# Nanobody mutants against ribosomal protein bS6

The target is small ribosomal subunit protein bS6 from Chlamydiota.

Target sequence: MKKQKKQLYEGMFIISTHLSEDARNHALKRVTSKIETFDGKTEKVIEMGRKKLAYEIRMHKEGYYYLIYFNADTNILAELQREFHLNEDLLRFVLEKTDRVLESLEFKKLVETEG

Starting nanobody, numbered sequentially: QVQLVESGGGLVQAGGSLRLSCTASGRISYLYDFAWFRQAPGKEREFLATVNWGNGDPYYMDSVKGRFTISRDKGKNTVYLQMDSLKPEDTAVYYCTAAHPLFPETKYWGQGTQVTVSS

Predicted starting complex, target first:
């Protein structure tokens, strides 16, 4: 009831393809560790694979896509986003409030709806 | 399906400012990235900037960084390009685009708006 209000967030993170697999896994770990440093809790990580970017960014035509669900206090989002902006291994990231953890099949529905 | 309409182009003196608008139809997923491109006569289309619909995060090419500002207003389903310190070299047709990052090959394009910067 009366406690710091935690919200569920959905984050899409796109990591550079110029990294080795080990460096990419480290970059992913830095994302989840930063969330936990700010007293957030990672609920689920979905590895979506290597995909084309809509717009070429920093000489990349592709990126490694991760969807991460986590709980965090809304107070820390600005600082967390600031930290992610400093992470040069991230080509792009987007965070949004959500009320449910997405299953992998939901992306199939997006394709069918758009088609 | 997303439809985009640009507006706000026109004639402006060098050193002046102009604000372009791109209004999207339909419901926009928070994951969508919107972008501005431009194409001057006889040149290839040039990517300028992108903004994420969900969080408003921008990315700028070096050619416009510091002079142009991309932003969005979810309430109006609109993306903006604020262009300051305009130069004759900025003369071009400006296009708004949108793409879902999971389906990057399906880009939606507006029809463009002309910007002319006179010396």
């Amino acid at each position: 009831m009366k406690k710091q209000k935690k919200q569920l967030y959905e984050g899409m993170f796109i990591i550079s393809t110029h990294l080795s697999e080990d460096a990419r896994n480290h970059a992913l770990k830095r994302v989840t560790s930063k969330i936990e440093t700010f007293d957030g809790k990672t609920e689920k990580v979905i590895e979506m694979g290597r995909k084309k970017l809509a717009y070429e960014i920093r000489m990349h035509k592709e990126g490694y896509y991760y969807l991460i669900y986590f709980n965090a206090d809304t107070n820390i989002l600005a600082e967390l986003q600031r930290e992610f902006h400093l992470n040069e291994d991230l080509l792009r990231f987007v965070l949004e409030k959500t009320d449910r953890v997405l299953e992998s099949l939901e992306f199939k529905k997006l394709v069918e709806t758009e088609g | 399906q997303v439809q985009l309409v640009e507006s706000g182009g026109g004639l402006v003196q060098a050193g002046g400012s102009l604000r372009l608008s791109c209004t999207a139809s339909g419901r926009i997923s928070y994951l969508y990235d919107f972008a501005w491109f431009r194409q001057a006569p006889g040149k290839e289309r040039e990517f300028l900037a992108t903004v994420n619909w969900g969080n408003g995060d921008p990315y700028y090419m070096d050619s416009v960084k510091g002079r142009f500002t991309i932003s969005r207003d979810k309430g109006k389903n609109t993306v903006y390009l604020q262009m300051d310190s305009l130069k004759p070299e900025d003369t071009a047709v400006y296009y708004c685009t949108a793409a879902h990052p999971l389906f990057p090959e399906t880009k939606y394009w507006g029809q463009g708006t002309q910007v002319t910067v006179s010396s």

All structures and binding outcomes here are computed rather than measured.

## Pro101→Leu

Pro101→Leu in the nanobody's CDR3 is predicted to improve binding greatly. Proline packs against target Met12, whereas leucine reaches target Val94, and both make a backbone hydrogen bond to target Tyr65. Leucine suits this hydrophobic surface, and removing the proline ring may also let the loop settle more comfortably. This mutant becomes the template, the best design so far and the one that receives the next change.

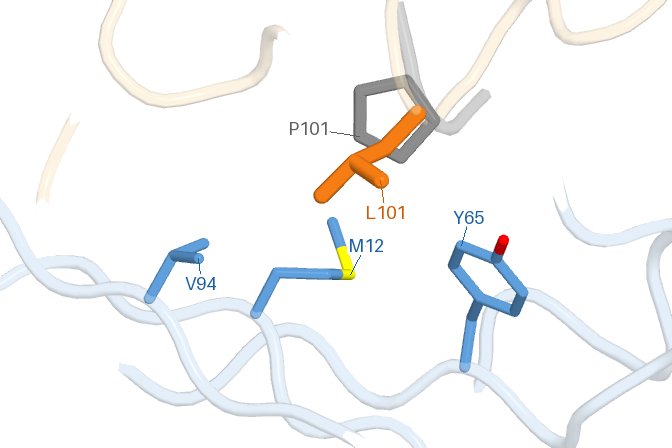
Pro101→Leu near target Met12, Tyr65 and Val94, with the old side chain gray, the new one orange and target residues blue. These views use one predicted model apiece and draw its polar contacts as dashes; a bond that most other predictions lack is treated as absent in the text.

## Asp57→Glu

Asp57→Glu in CDR2 leaves predicted binding about the same. Glutamate keeps the hydrogen bond to target His85 and the backbone bond to target Arg92, and adds packing against target Phe93. Either length of acid seems to serve, and the template keeps aspartate.

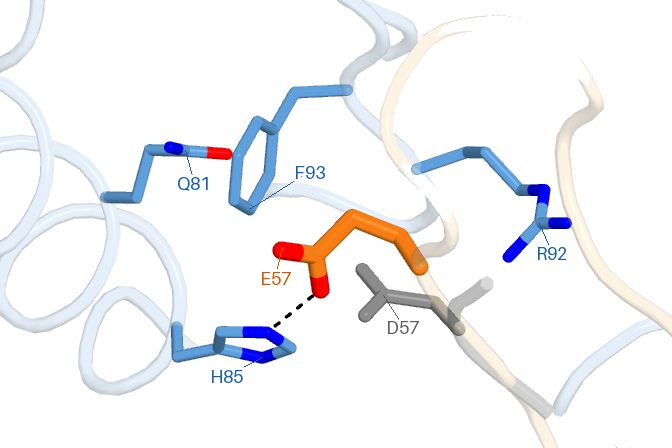
Asp57→Glu beside target His85, Arg92 and Phe93.

## Ala35→Leu

With Ala35→Leu in CDR1, predicted binding hardly moves. Alanine touches target Tyr55, but leucine finds no consistent partner. Nanobody Asp33 and Phe37 also lose their packing on that ring while nanobody Tyr59 gains some, so the extra bulk appears only to redistribute contacts. Alanine stays.

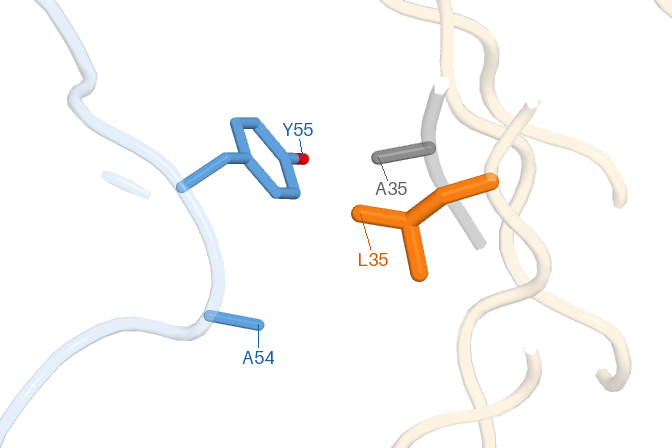
Ala35→Leu beside target Ala54 and Tyr55.

## Tyr59→Glu

The CDR2 mutant Tyr59→Glu is a better predicted binder. Both side chains pack against target Ile57 and Arg58, but tyrosine hydrogen-bonds to the arginine's backbone, while glutamate forms a salt bridge with its side chain. That charge pairing probably explains the gain, which comes even though nanobody Leu101 loses touch with target Val94. Glu59 joins Leu101 in the template.

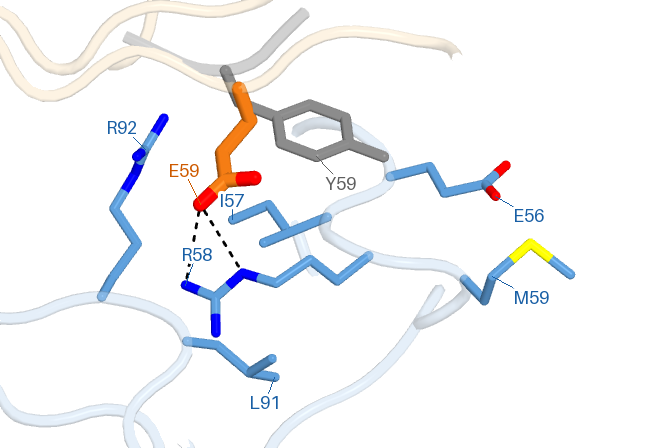
Tyr59→Glu next to target Ile57 and Arg58.

## Asp57→Tyr

Asp57→Tyr is predicted to impair binding. The ring lies against target His85 and Phe93, but the hydrogen bond to His85 and the backbone bond to target Arg92 both disappear. Since glutamate preserves those bonds and is tolerated, they seem to matter more here than added packing. The change is dropped.

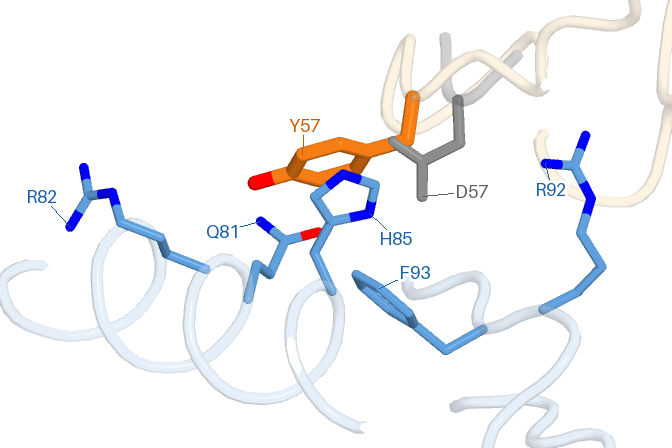
Asp57→Tyr among target His85, Arg92 and Phe93.

## Asp33→Glu

Asp33→Glu in CDR1 makes a much poorer predicted binder. Like aspartate, glutamate packs on target Tyr55 and forms a salt bridge with target Arg92, but the nanobody shifts on the target. Its Tyr30 leaves target Leu95, and its Leu31 leaves target Met12. One extra methylene may be too much to fit without displacing the rest of the interface, so Asp33 remains.

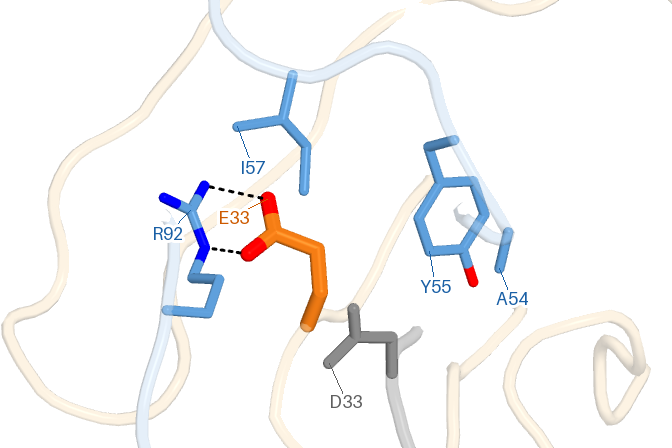
Asp33→Glu with target Tyr55 and Arg92.

## Ala98→Tyr

Placing Ala98→Tyr in CDR3 is predicted to impair binding. Either residue hydrogen-bonds to target Tyr55 through its backbone, and the new ring adds no target contact. Nanobody Arg27 and Leu31 lose their packing on target Glu114 and Met12, respectively. The bulk may disturb the nanobody's own loops, and the change is discarded.

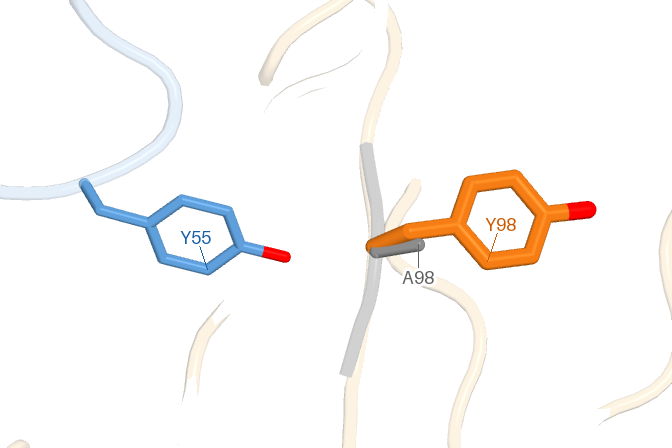
Ala98→Tyr beside target Tyr55.

## Arg27→Met

Arg27→Met in CDR1 is predicted to impair binding severely. Arginine rests against target Glu114, whereas methionine touches target Glu112 in a shifted binding pose. Nanobody Tyr32 also loses its hydrogen bond to the backbone of target Gly115. A positive charge plausibly suits the target's acidic C-terminal stretch, although no salt bridge from Arg27 is modelled in the template. Arginine is retained.

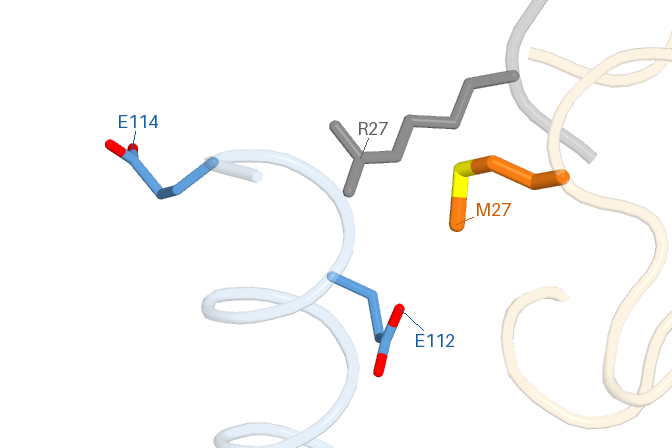
Arg27→Met near target Glu112 and Glu114.

## Pro104→Phe

A far poorer predicted binder results from Pro104→Phe in CDR3. Phenylalanine keeps proline's packing on target Lys52 and Ala54 and adds target Leu53. However, nanobody Thr97 loses its packing on target Tyr55, and nanobody Leu102 leaves target Val111. The compact, rigid proline may hold the loop in the shape those contacts need, and it stays in the template.

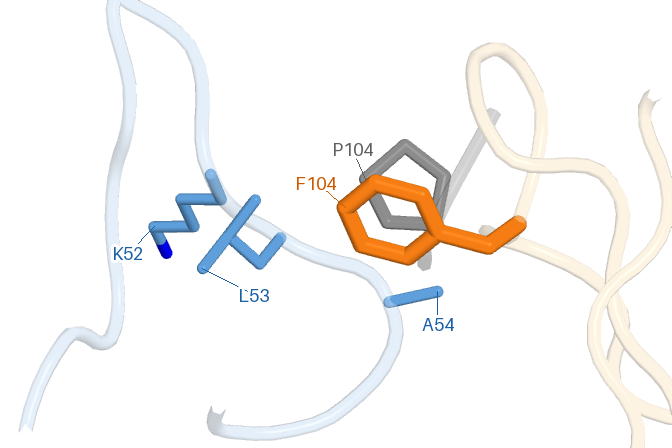
Pro104→Phe against target Lys52, Leu53 and Ala54.

## Val51→Gln

The Val51→Gln mutant, in CDR2, is a poorer predicted binder. Neither side chain does more than graze target Arg92. Nearby nanobody Asn52 and Asn55 gain hydrogen bonds to the target backbone while several CDR1 contacts vanish, so the contacts give no clear explanation. Valine may mainly support the nanobody's own structure, and it is kept.

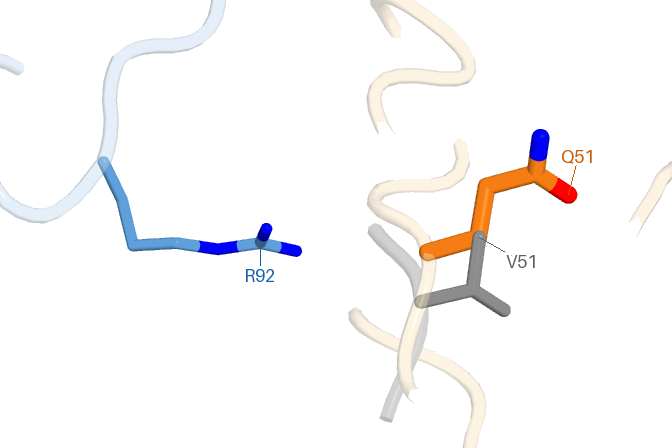
Val51→Gln near target Arg92.

## Thr50→Leu

Thr50→Leu in CDR2 has little effect on predicted binding. Both residues pack against target Tyr55, which evidently accepts a larger nonpolar neighbor here. Farther away, nanobody Ser29, Tyr32 and His100 gain hydrogen bonds to target Glu114 while other contacts are lost. The template is unchanged.

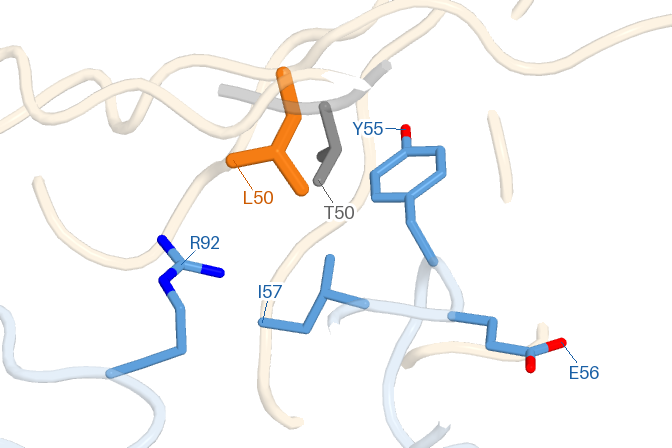
Thr50→Leu beside target Tyr55, Glu56, Ile57 and Arg92.

## Leu31→Arg

Leu31→Arg in CDR1 is predicted to impair binding. Arginine keeps leucine's contact with target Met12, reaches target Leu110, and forms salt bridges with target Glu10 and Glu114. Meanwhile, nanobody Tyr30 loses target Leu95 and nanobody Glu59 loses its packing on target Arg58. The new ion pairs may not repay those losses or the cost of putting a charge on a partly hydrophobic patch. Leucine stays.

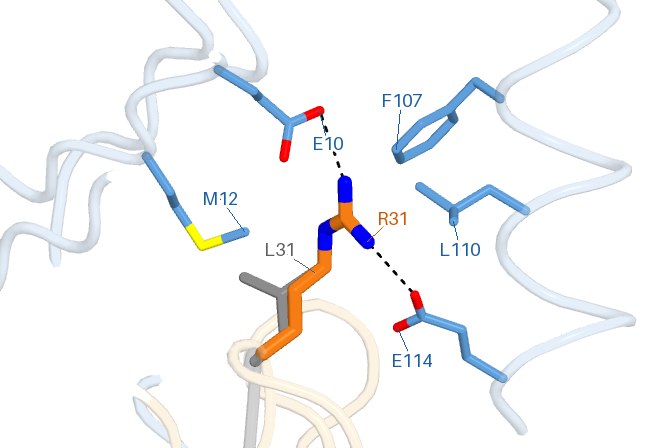
Leu31→Arg among target Glu10, Met12, Leu110 and Glu114.

## Leu102→Met

Leu102→Met in CDR3 is predicted to improve binding. Leucine packs against target Met12, Met48, Tyr65, Phe107 and Val111. Methionine keeps Phe107 and Val111 but trades the others for target Lys51, and nanobody Ser29 and Tyr32 gain hydrogen bonds to target Glu114. The flexible, unbranched side chain may fit better against the target's C-terminal helical region despite having fewer partners. Met102 enters the template alongside Leu101 and Glu59.

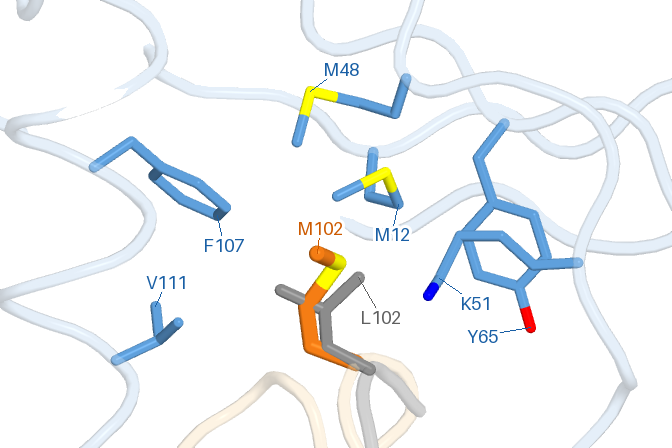
Leu102→Met with target Met12, Met48, Lys51, Tyr65, Phe107 and Val111.

## Leu101→Ile

Predicted binding is essentially unchanged by Leu101→Ile. Isoleucine preserves the backbone hydrogen bond to target Tyr65 and adds packing on that residue and target Met12. Because the two isomers do equally well, their advantage over proline probably lies in a less constrained loop rather than any one side-chain contact. The template keeps leucine.

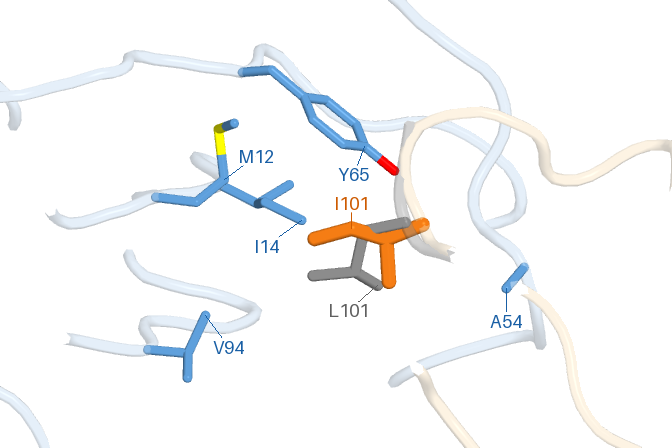
Leu101→Ile near target Met12 and Tyr65.

## Thr50→Asp

Thr50→Asp gives a much poorer predicted binder. Aspartate still packs on target Tyr55, and it even adds a hydrogen bond to it and a salt bridge with target Arg92. Elsewhere, nanobody Tyr32 loses target Glu114 and nanobody Phe47 loses target Glu56. Since neutral threonine and leucine both suit the site, a likely problem is burying a second acid near nanobody Asp33, which already pairs with Arg92. The change is not kept.

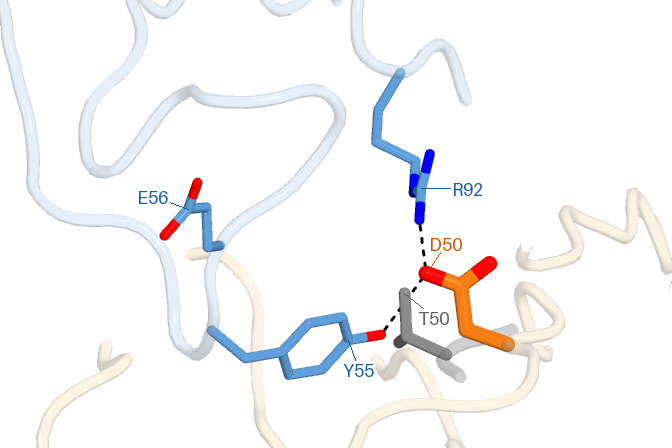
Thr50→Asp beside target Tyr55, Glu56 and Arg92.

## Glu59→Tyr

The reversion Glu59→Tyr is predicted to impair binding. Packing on target Ile57 and Arg58 persists, but the salt bridge gives way to a hydrogen bond with the arginine's backbone. Glutamate therefore comes out ahead with either leucine or methionine at nanobody position 102, which supports the charge-pairing explanation. Glu59 remains.

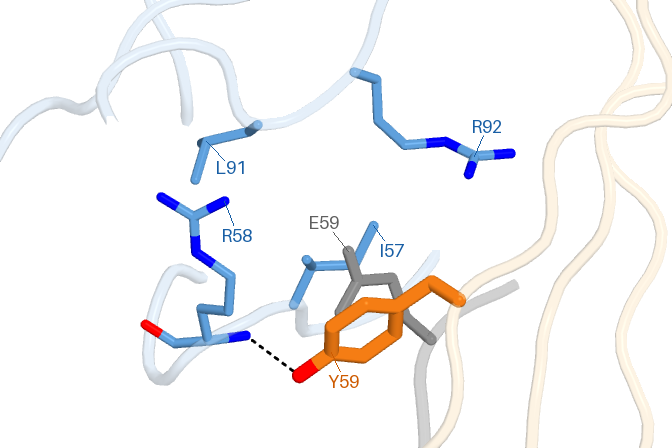
Glu59→Tyr next to target Ile57 and Arg58.

## Pro104→Leu

Pro104→Leu is predicted to impair binding greatly. Like phenylalanine, leucine adds target Leu53 to proline's contacts with target Lys52 and Ala54. Nanobody His100 and Phe103, though, lose their packing on target Glu114 and Gly115, respectively. An aromatic and an aliphatic replacement both fare badly, which points to proline's shape and rigidity. Proline is retained.

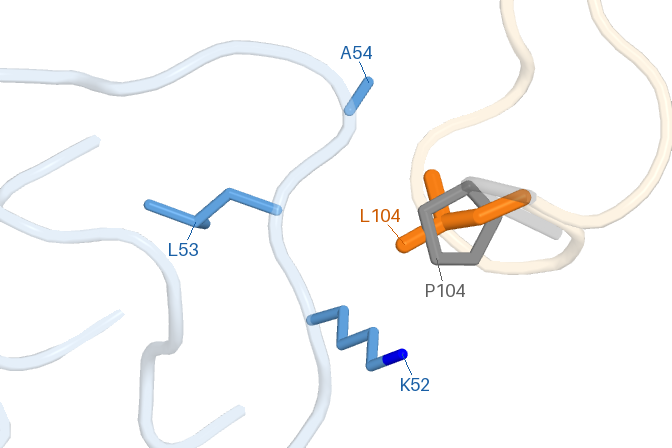
Pro104→Leu against target Lys52, Leu53 and Ala54.

## Asp33→Glu with Met102 present

On the current template, Asp33→Glu is again a far poorer predicted binder. Glutamate keeps the packing on target Tyr55 and the salt bridge with target Arg92, and also touches target Ile57. Once more the nanobody shifts, with its Ser29 leaving target Glu114 and its Tyr30 leaving target Leu95. Side-chain length seems to matter here even when the charge is conserved, and aspartate stays.

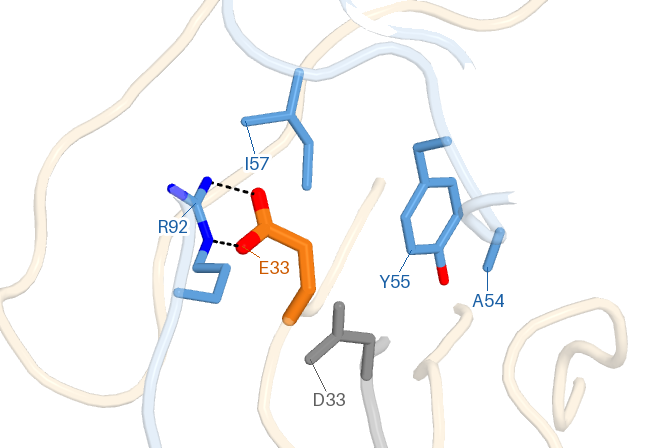
Asp33→Glu with target Tyr55, Ile57 and Arg92.

## The resulting design

The best design carries Tyr59→Glu, Pro101→Leu and Leu102→Met. It is a far better predicted binder than the starting nanobody, and its interface is modelled with confidence.

Final sequence: QVQLVESGGGLVQAGGSLRLSCTASGRISYLYDFAWFRQAPGKEREFLATVNWGNGDPEYMDSVKGRFTISRDKGKNTVYLQMDSLKPEDTAVYYCTAAHLMFPETKYWGQGTQVTVSS

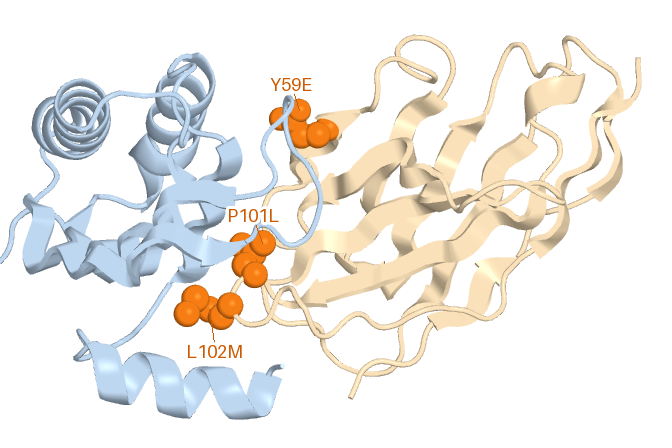
The whole final complex, with the target pale blue, the nanobody pale orange and the changed side chains as orange spheres.

## What this target wants from a binder

The modelled interface centers on target Tyr55, which is surrounded by nanobody Asp33, Ala35, Phe37, Phe47, Thr50 and Lys107 and hydrogen-bonds with residues 97 to 99. In this region the predictions favor the short aspartate at nanobody position 33 to pair with target Arg92, an uncharged threonine or leucine at 50, and alanine over tyrosine at 98.

In CDR2, they favor glutamate at 59 for target Arg58, either acid at 57 for target His85, and valine over glutamine at 51. In CDR3, they favor leucine or isoleucine at 101, methionine at 102 against target Phe107 and Val111, and proline at 104. In CDR1, arginine at 27 and leucine at 31 do better than the replacements tried.

The changes to avoid, by these predictions, are lengthening nanobody Asp33, adding a charge at 31 or 50, putting an aromatic ring at 57, and replacing Arg27 or Pro104 with a hydrophobic side chain such as those tried. New contacts alone are a poor guide, since several mutants gain packing or salt bridges and still come out as poorer predicted binders.